# Nanobody variants against a BlaI/MecI/CopY family regulator

The target was a bacterial transcriptional regulator of the BlaI/MecI/CopY family.

Target sequence: MEQLTKREEEVMNKFWEKGEATVKEIIATYPEPRPSRTAISTFVKFLVDKGFLGHKPAGNNGFIYYPLIEREEYCGNNLKNVVQRYFNNSIRGVISTLVRDRKMSDDEVQELINQVIEGNHQE

Starting nanobody, numbered sequentially along the chain: QVQLVESGGGLVQAGGSLRLSCAASGSLFGITFYGWYRQAPGKQRELVAAISIYGNTHYADSVKGRFTISRDNAKNTVYLQMNSLKPGDTAVYYCNLNISEEDGFEDYWGQGTQVTVSS

Here is the predicted structure of the unmutated complex.
């Protein structure tokens, strides 16, 4: 799976949130000043080239684009790469680093773990 | 030039299955995804399924769980396995191929194959 640049991820996140969209609809999700149509179309092309988006006709209004890679799959791959590169595949190392950085108490850590376990059971 | 030839269509009873094939030939450098579309009489052509060059798939809600898109890279062929067919699946099915160009995309289409599902 190819890695996205920061700008490509920004645009791809818009598609994951909308499910499918035209370039015009994506531009409308930005606050003023909005990006140009040319800029968004360029990033959309990069995303199609990398296999993140497909497209289908939108009548006479060009194309509707839709995800071919789901956010969970992409995010899981990125997390795996970070854990592998910087933590030698140690999940304990990742958790310890985050707990220390966030200055979490034992009770806060336990409550977070309980919420994660319950979330996994509900699917 | 790119040519797409569909096959595998026909008449089938509701609940039955069909497997469509689409063989691609010609200048196939730069493929980004394949697609299957369908068009019923008097309706617009609609996307049924797509598969990226990485094997990730997308399906229309109306066919999820019943249809499966797959590809054979060695044969430059894409397939649509259609199970639990319904009369509403009756349409001409078109194969689609997308190729990336420097400034955009080129979409190629097959001639279509008729699928008729009797009630």
């Amino acid at each position: 799976m190819e890695q996205l640049t920061k700008r490509e991820e920004e645009v791809m996140n818009k598609f994951w949130e909308k499910g499918e969209a035209t370039v015009k609809e994506i531009i409308a999700t930005y606050p003023e000043p909005r990006p140009s149509r040319t800029a968004i179309s360029t990033f959309v092309k990069f995303l199609v080239d990398k296999g993140f988006l497909g497209h289908k006709p939108a009548g006479n209004n060009g194309f509707i684009y839709y995800p071919l890679i789901e956010r969970e799959e992409y995010c899981g791959n990125n997390l795996k790469n970070v854990v592998q590169r910087y933590f030698n595949n140690s999940i304990r190392g990742v958790i310890s680093t985050l707990v220390r950085d966030r200055k979490m108490s034992d009770d806060e850590v336990q409550e977070l773990i309980n919420q994660v376990i319950e979330g996994n059971h509900q699917e | 030039q790119v040519q797409l030839v569909e096959s595998g269509g026909g008449l089938v009873q509701a609940g039955g299955s069909l497997r469509l094939s689409c063989a691609a030939s010609g200048s196939l450098f730069g493929i980004t995804f394949y697609g299957w579309y369908r068009q019923a009489p008097g309706k617009q052509r609609e996307l049924v399924a797509a598969i990226s060059i990485y094997g990730n798939t997308h399906y229309a809600d109306s066919v999820k769980g019943r249809f499966t898109i797959s590809r054979d890279n060695a044969k430059n062929t894409v397939y649509l396995q259609m199970n639990s067919l319904k009369p509403g699946d009756t349409a001409v099915y078109y194969c689609n191929l997308n190729i990336s160009e420097e400034d955009g995309f080129e979409d190629y289409w097959g001639q279509g194959t008729q699928v008729t599902v009797s009630s």

All structures and binding effects described here were predicted by computation rather than measured.

## N56M and F105Y

With N56M and F105Y, the modelled interaction got weaker than in the starting design, which stayed the template (the best design so far). In CDR2, N56 had rested against target I69, while F105 in CDR3 had packed on helix residues K45 and V48 of the target. The longer methionine or the added hydroxyl may have fitted poorly, but the variant had no reliable pose to confirm this.

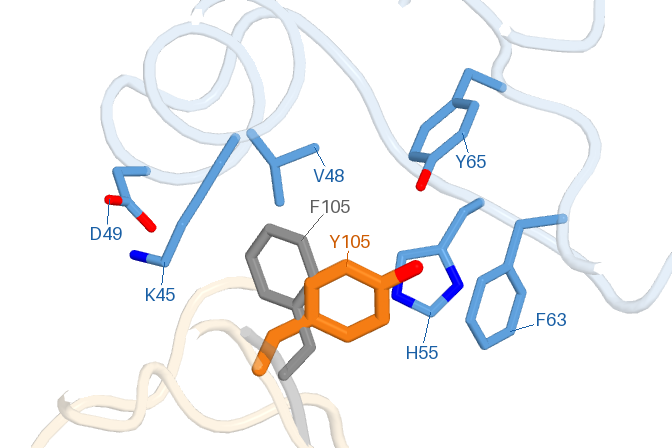
F105Y laid onto the template's pose near target K45, V48 and H55, with the old side chain gray, the new one orange and target residues blue. The close-ups each come from a single predicted structure, whose polar contacts are dashed; the text counts only contacts that most of the models share.

## F33M and S100Y

Computed binding went down sharply with F33M and S100Y, and no complex was confidently placed. The CDR1 ring of F33 had lain on target strand residues G54 and H55, and S100 in CDR3 had hydrogen-bonded to target K45 and D49. Methionine lacks that flat face, and tyrosine holds its hydroxyl much farther out than serine, so either could have been responsible.

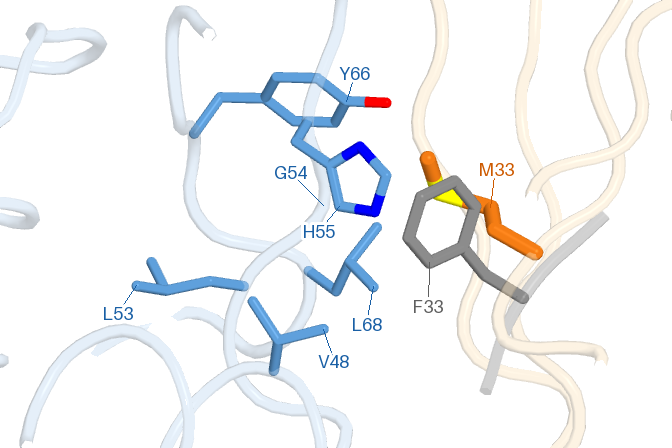
F33M beside target G54, H55 and L68.

## S52F, Y54R and N56Y

Three CDR2 mutations, S52F, Y54R and N56Y, were expected to hurt badly. S52 had only grazed target G51 and L68, Y54 had packed on target K50 and G51, and N56 on target I69. New rings at 52 and 56 might have crowded this edge, although the variant's pose was too uncertain to tell.

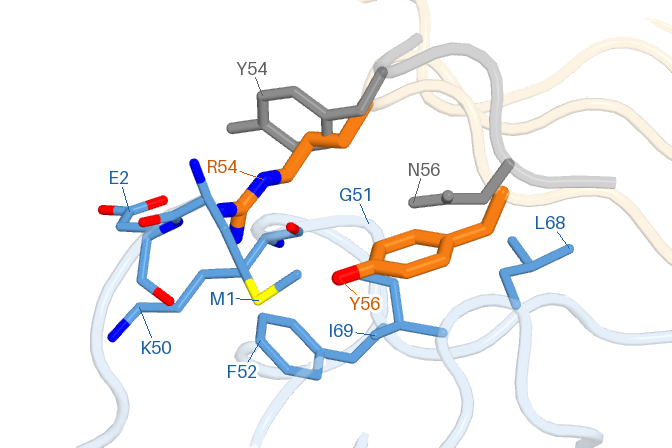
N56Y and Y54R laid onto the template's pose near target K50, G51 and I69.

## N98S and G104V

N98S and G104V in CDR3 made the modelled interaction stronger, and this variant became the template. Serine kept the asparagine's hydrogen bond to target H55, while valine, like glycine, hardly reached target K45.

The contacts changed elsewhere. Binder I31 gained packing on target D49, F33 reached target L68, and Y54 hydrogen-bonded to the backbone of target D49, while A50 lost its packing on target Y66. The shorter side chain at 98 may have let the nanobody settle differently, but neither mutation was tested alone.

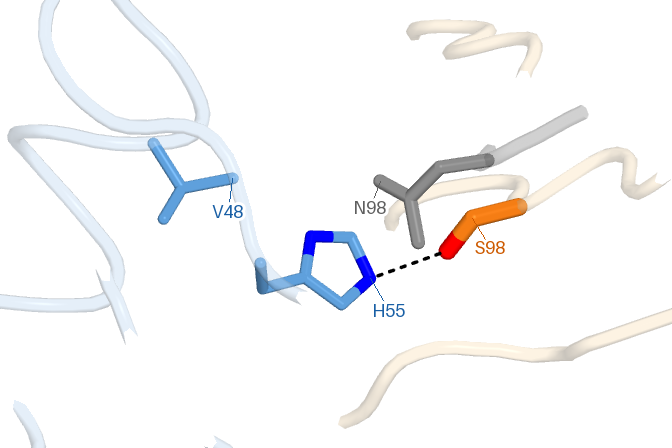
N98S with target V48 and H55.

## S98P and V104I

The pair S98P and V104I sent computed binding far down, leaving no dependable pose. Proline has no hydroxyl to bond with target H55, and it also constrains the backbone. Since V104 had scarcely touched target K45, position 98 seemed the likelier cause.

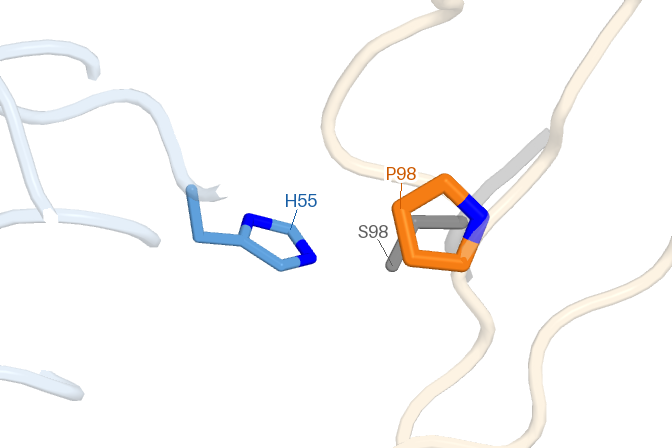
S98P laid onto the template's pose beside target H55.

## E102M, F105A and D107I

The modelled interaction became much weaker when E102M, F105A and D107I were combined in CDR3. In the template, the backbone of E102 hydrogen-bonded to target K45, F105 packed on target K45, V48, H55 and F63, and D107 brushed the last two. No trustworthy pose emerged, but removing a ring that bridged the target's helix and strands was a plausible source of the loss.

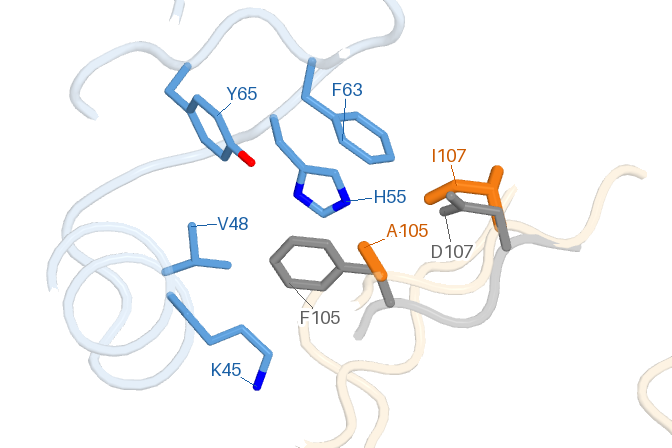
F105A and D107I laid onto the template's pose near target V48, H55 and F63.

## Y54N and V104F

Y54N with V104F was expected to hurt. Binder Y54 had packed on target K50 and G51 and hydrogen-bonded to the backbone of target D49. Asparagine offered only a hydrogen bond to the K50 backbone, and F104 still made little contact with target K45.

Binder T32 and A50 gained packing on target V48 and Y66, respectively, but I31 and F33 lost theirs on target D49 and L68. The tyrosine ring probably covered the end of the target helix better than a small amide could.

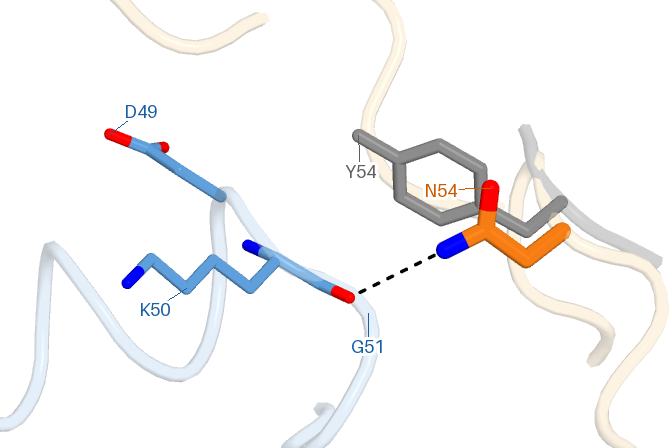
Y54N with target D49, K50 and G51.

## S98R and S100R

Computed binding fell steeply with S98R and S100R, and the complex could not be placed with confidence. The serines had made short-range hydrogen bonds, S98 to target H55 and S100 to target K45 and D49. Arginines may have been too long for these sites, and they added positive charge near target K45.

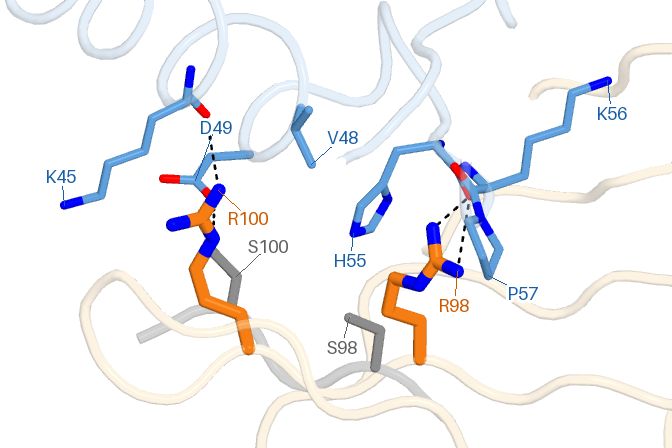
S100R and S98R near target K45, D49 and H55.

## F33Y, N56Q and F105L

Though chemically conservative, F33Y, N56Q and F105L made the modelled interaction far weaker. F33 had packed on target G54, H55 and L68, N56 on target I69, and F105 across target K45, V48, H55 and F63. An added hydroxyl, a longer amide or a missing ring could each have disturbed a close fit. Without a reliable pose, the contacts could not distinguish them.

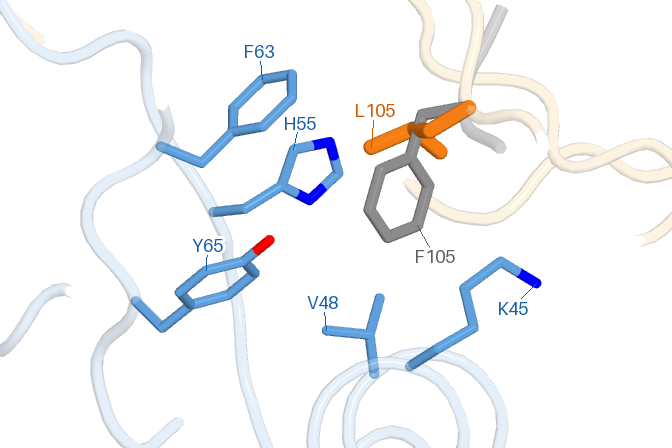
F105L laid onto the template's pose among target K45, V48, H55 and F63.

## T57A and D107M

T57A and D107M were expected to help, and both were carried into the template. In CDR2, binder position 57 only skimmed target L68 before and after. At 107, aspartate had hardly touched target H55 and F63, whereas methionine packed on both and on target P57.

Binder S98 also gained packing on target H55, and F105 on target Y65, while F33 lost contact with target L68. The likeliest explanation was that a flexible, nonpolar side chain suited this patch of rings better than a short, charged one.

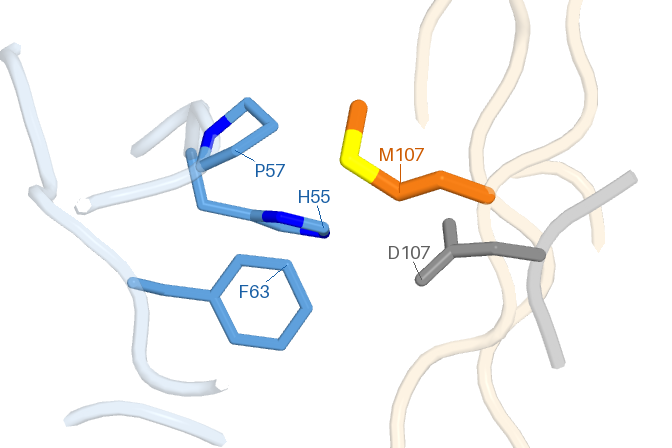
D107M with target H55, P57 and F63.

## H58K and S98N

H58K together with S98N drove computed binding down by a wide margin, with no credible pose. In CDR2, H58 had packed on target Y66 and L68 and hydrogen-bonded to the backbone of target P67. S98 had both bonded to and packed on target H55. Asparagine had made that bond in the starting design, so any poor fit presumably depended on the surrounding mutations.

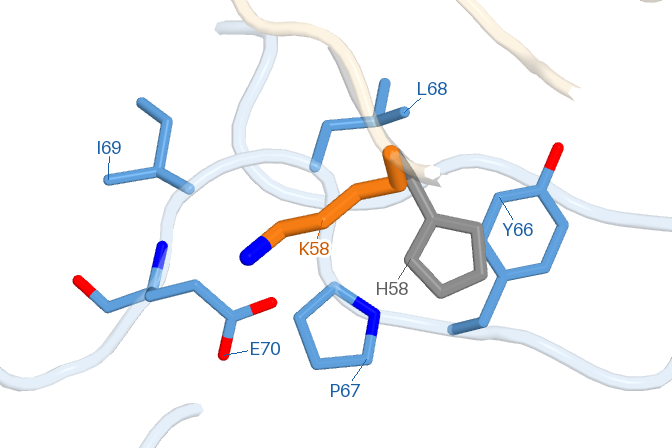
H58K laid onto the template's pose near target Y66, P67 and L68.

## A50K and S98Y

A much weaker modelled interaction followed from A50K and S98Y. Binder A50, in CDR2, had packed on target Y66, and S98 had sat against target H55. Both small residues gave way to large ones, which suggested crowding, though no convincing pose was available to show it.

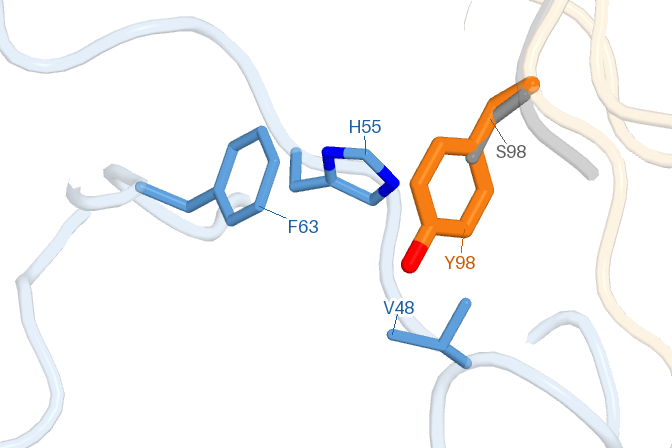
S98Y laid onto the template's pose near target V48, H55 and F63.

## S52N, N56D and V104I

S52N, N56D and V104I were expected to hurt severely, and they left the pose uncertain. S52 had made only glancing contact with target G51 and L68, as had V104 with target K45, while N56 had packed on target I69. A charge beside that nonpolar residue may have been costly, but the old contacts did not clearly explain so large a loss.

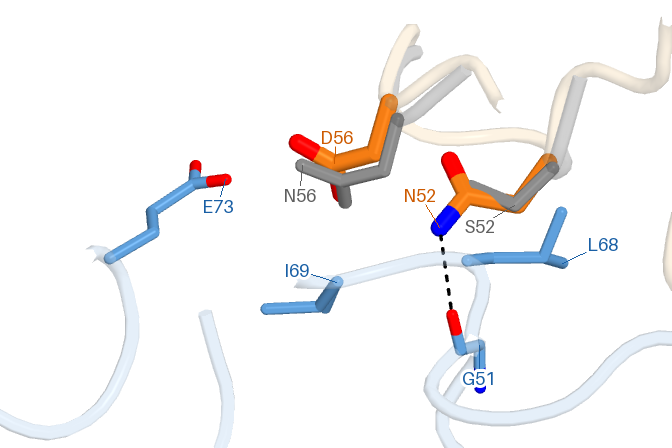
N56D and S52N near target G51, L68 and I69.

## H58K, E101I and V104G

Computed binding went up with H58K, E101I and V104G, making this variant the template. K58 packed on target Y66 but lacked the histidine's other contacts, with target P67 and L68. In CDR3, I101 kept the backbone hydrogen bond to target K45, and the restored G104 remained at the margin of that residue.

No new contact accounted for the gain. Still, H58K was evidently tolerated here, which suggested that its earlier pairing with S98N had suffered from the asparagine or from the combination.

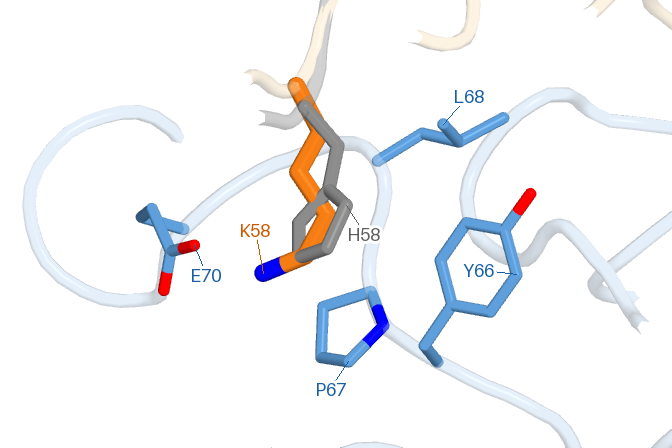
H58K with target Y66, P67 and L68.

## Y54R and S100Q

With Y54R and S100Q, the modelled interaction got far weaker. Binder Y54 had packed on target K50 and G51. Arginine kept the K50 contact, formed salt bridges with target E2 and D49, and hydrogen-bonded to the D49 backbone.

Q100, however, lost the serine's hydrogen bonds to target K45 and D49. The I101 backbone bond to target K45 also disappeared, as did N56 packing on target L68. The new salt bridges apparently could not make up for loosening CDR3 from the helix.

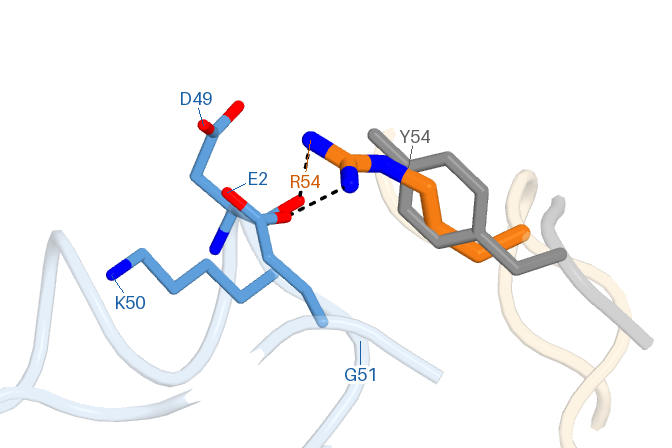
Y54R with target E2, D49, K50 and G51.

## The final design

The best design overall came from the H58K, E101I and V104G variant. It differed from the start by T57A, H58K, N98S, E101I and D107M, with far stronger computed binding and a confidently predicted interface.

Final sequence: QVQLVESGGGLVQAGGSLRLSCAASGSLFGITFYGWYRQAPGKQRELVAAISIYGNAKYADSVKGRFTISRDNAKNTVYLQMNSLKPGDTAVYYCNLSISIEDGFEMYWGQGTQVTVSS

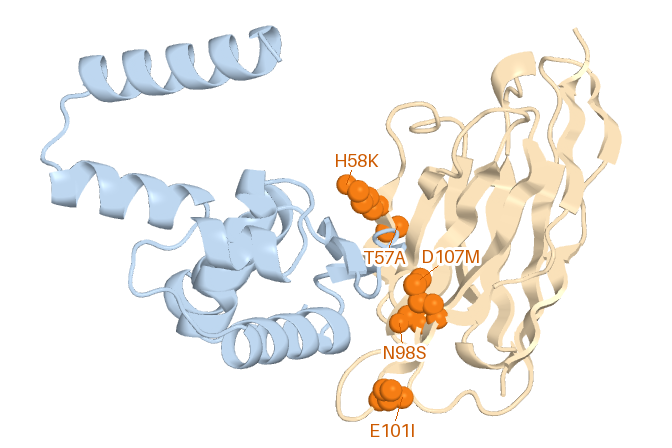
The final complex, with the target pale blue, the binder pale orange and side chains that differ from the start as orange spheres.

## What the predictions favored

Mutations always came in groups, so preferences at single positions remained inferences.

In CDR3, the predictions favored small hydrogen-bonding residues: S98 against target H55, and S100 against target K45 and D49, supported by the backbone of binder residue 101. Beside them, they favored nonpolar packing, with F105 spanning target K45, V48, H55, F63 and Y65, and M107 covering target H55, P57 and F63.

In CDR1 and CDR2, they favored aromatic rings, F33 on target G54 and H55 and Y54 on target K50 and G51. Compact residues completed the fit, with T32 on target V48, A50 on target Y66 and N56 on target L68 and I69. Target Y66 accepted either histidine or lysine at binder position 58. Framework residues Y37, L47 and W109, never varied, packed on target K56, Y66 and P57, respectively.

The changes to avoid were larger side chains at binder positions 50, 52, 98 and 100, proline at 98, and replacements of F33, Y54, N56 or F105. Every variant carrying one of these had lower computed binding, even when it gained salt bridges.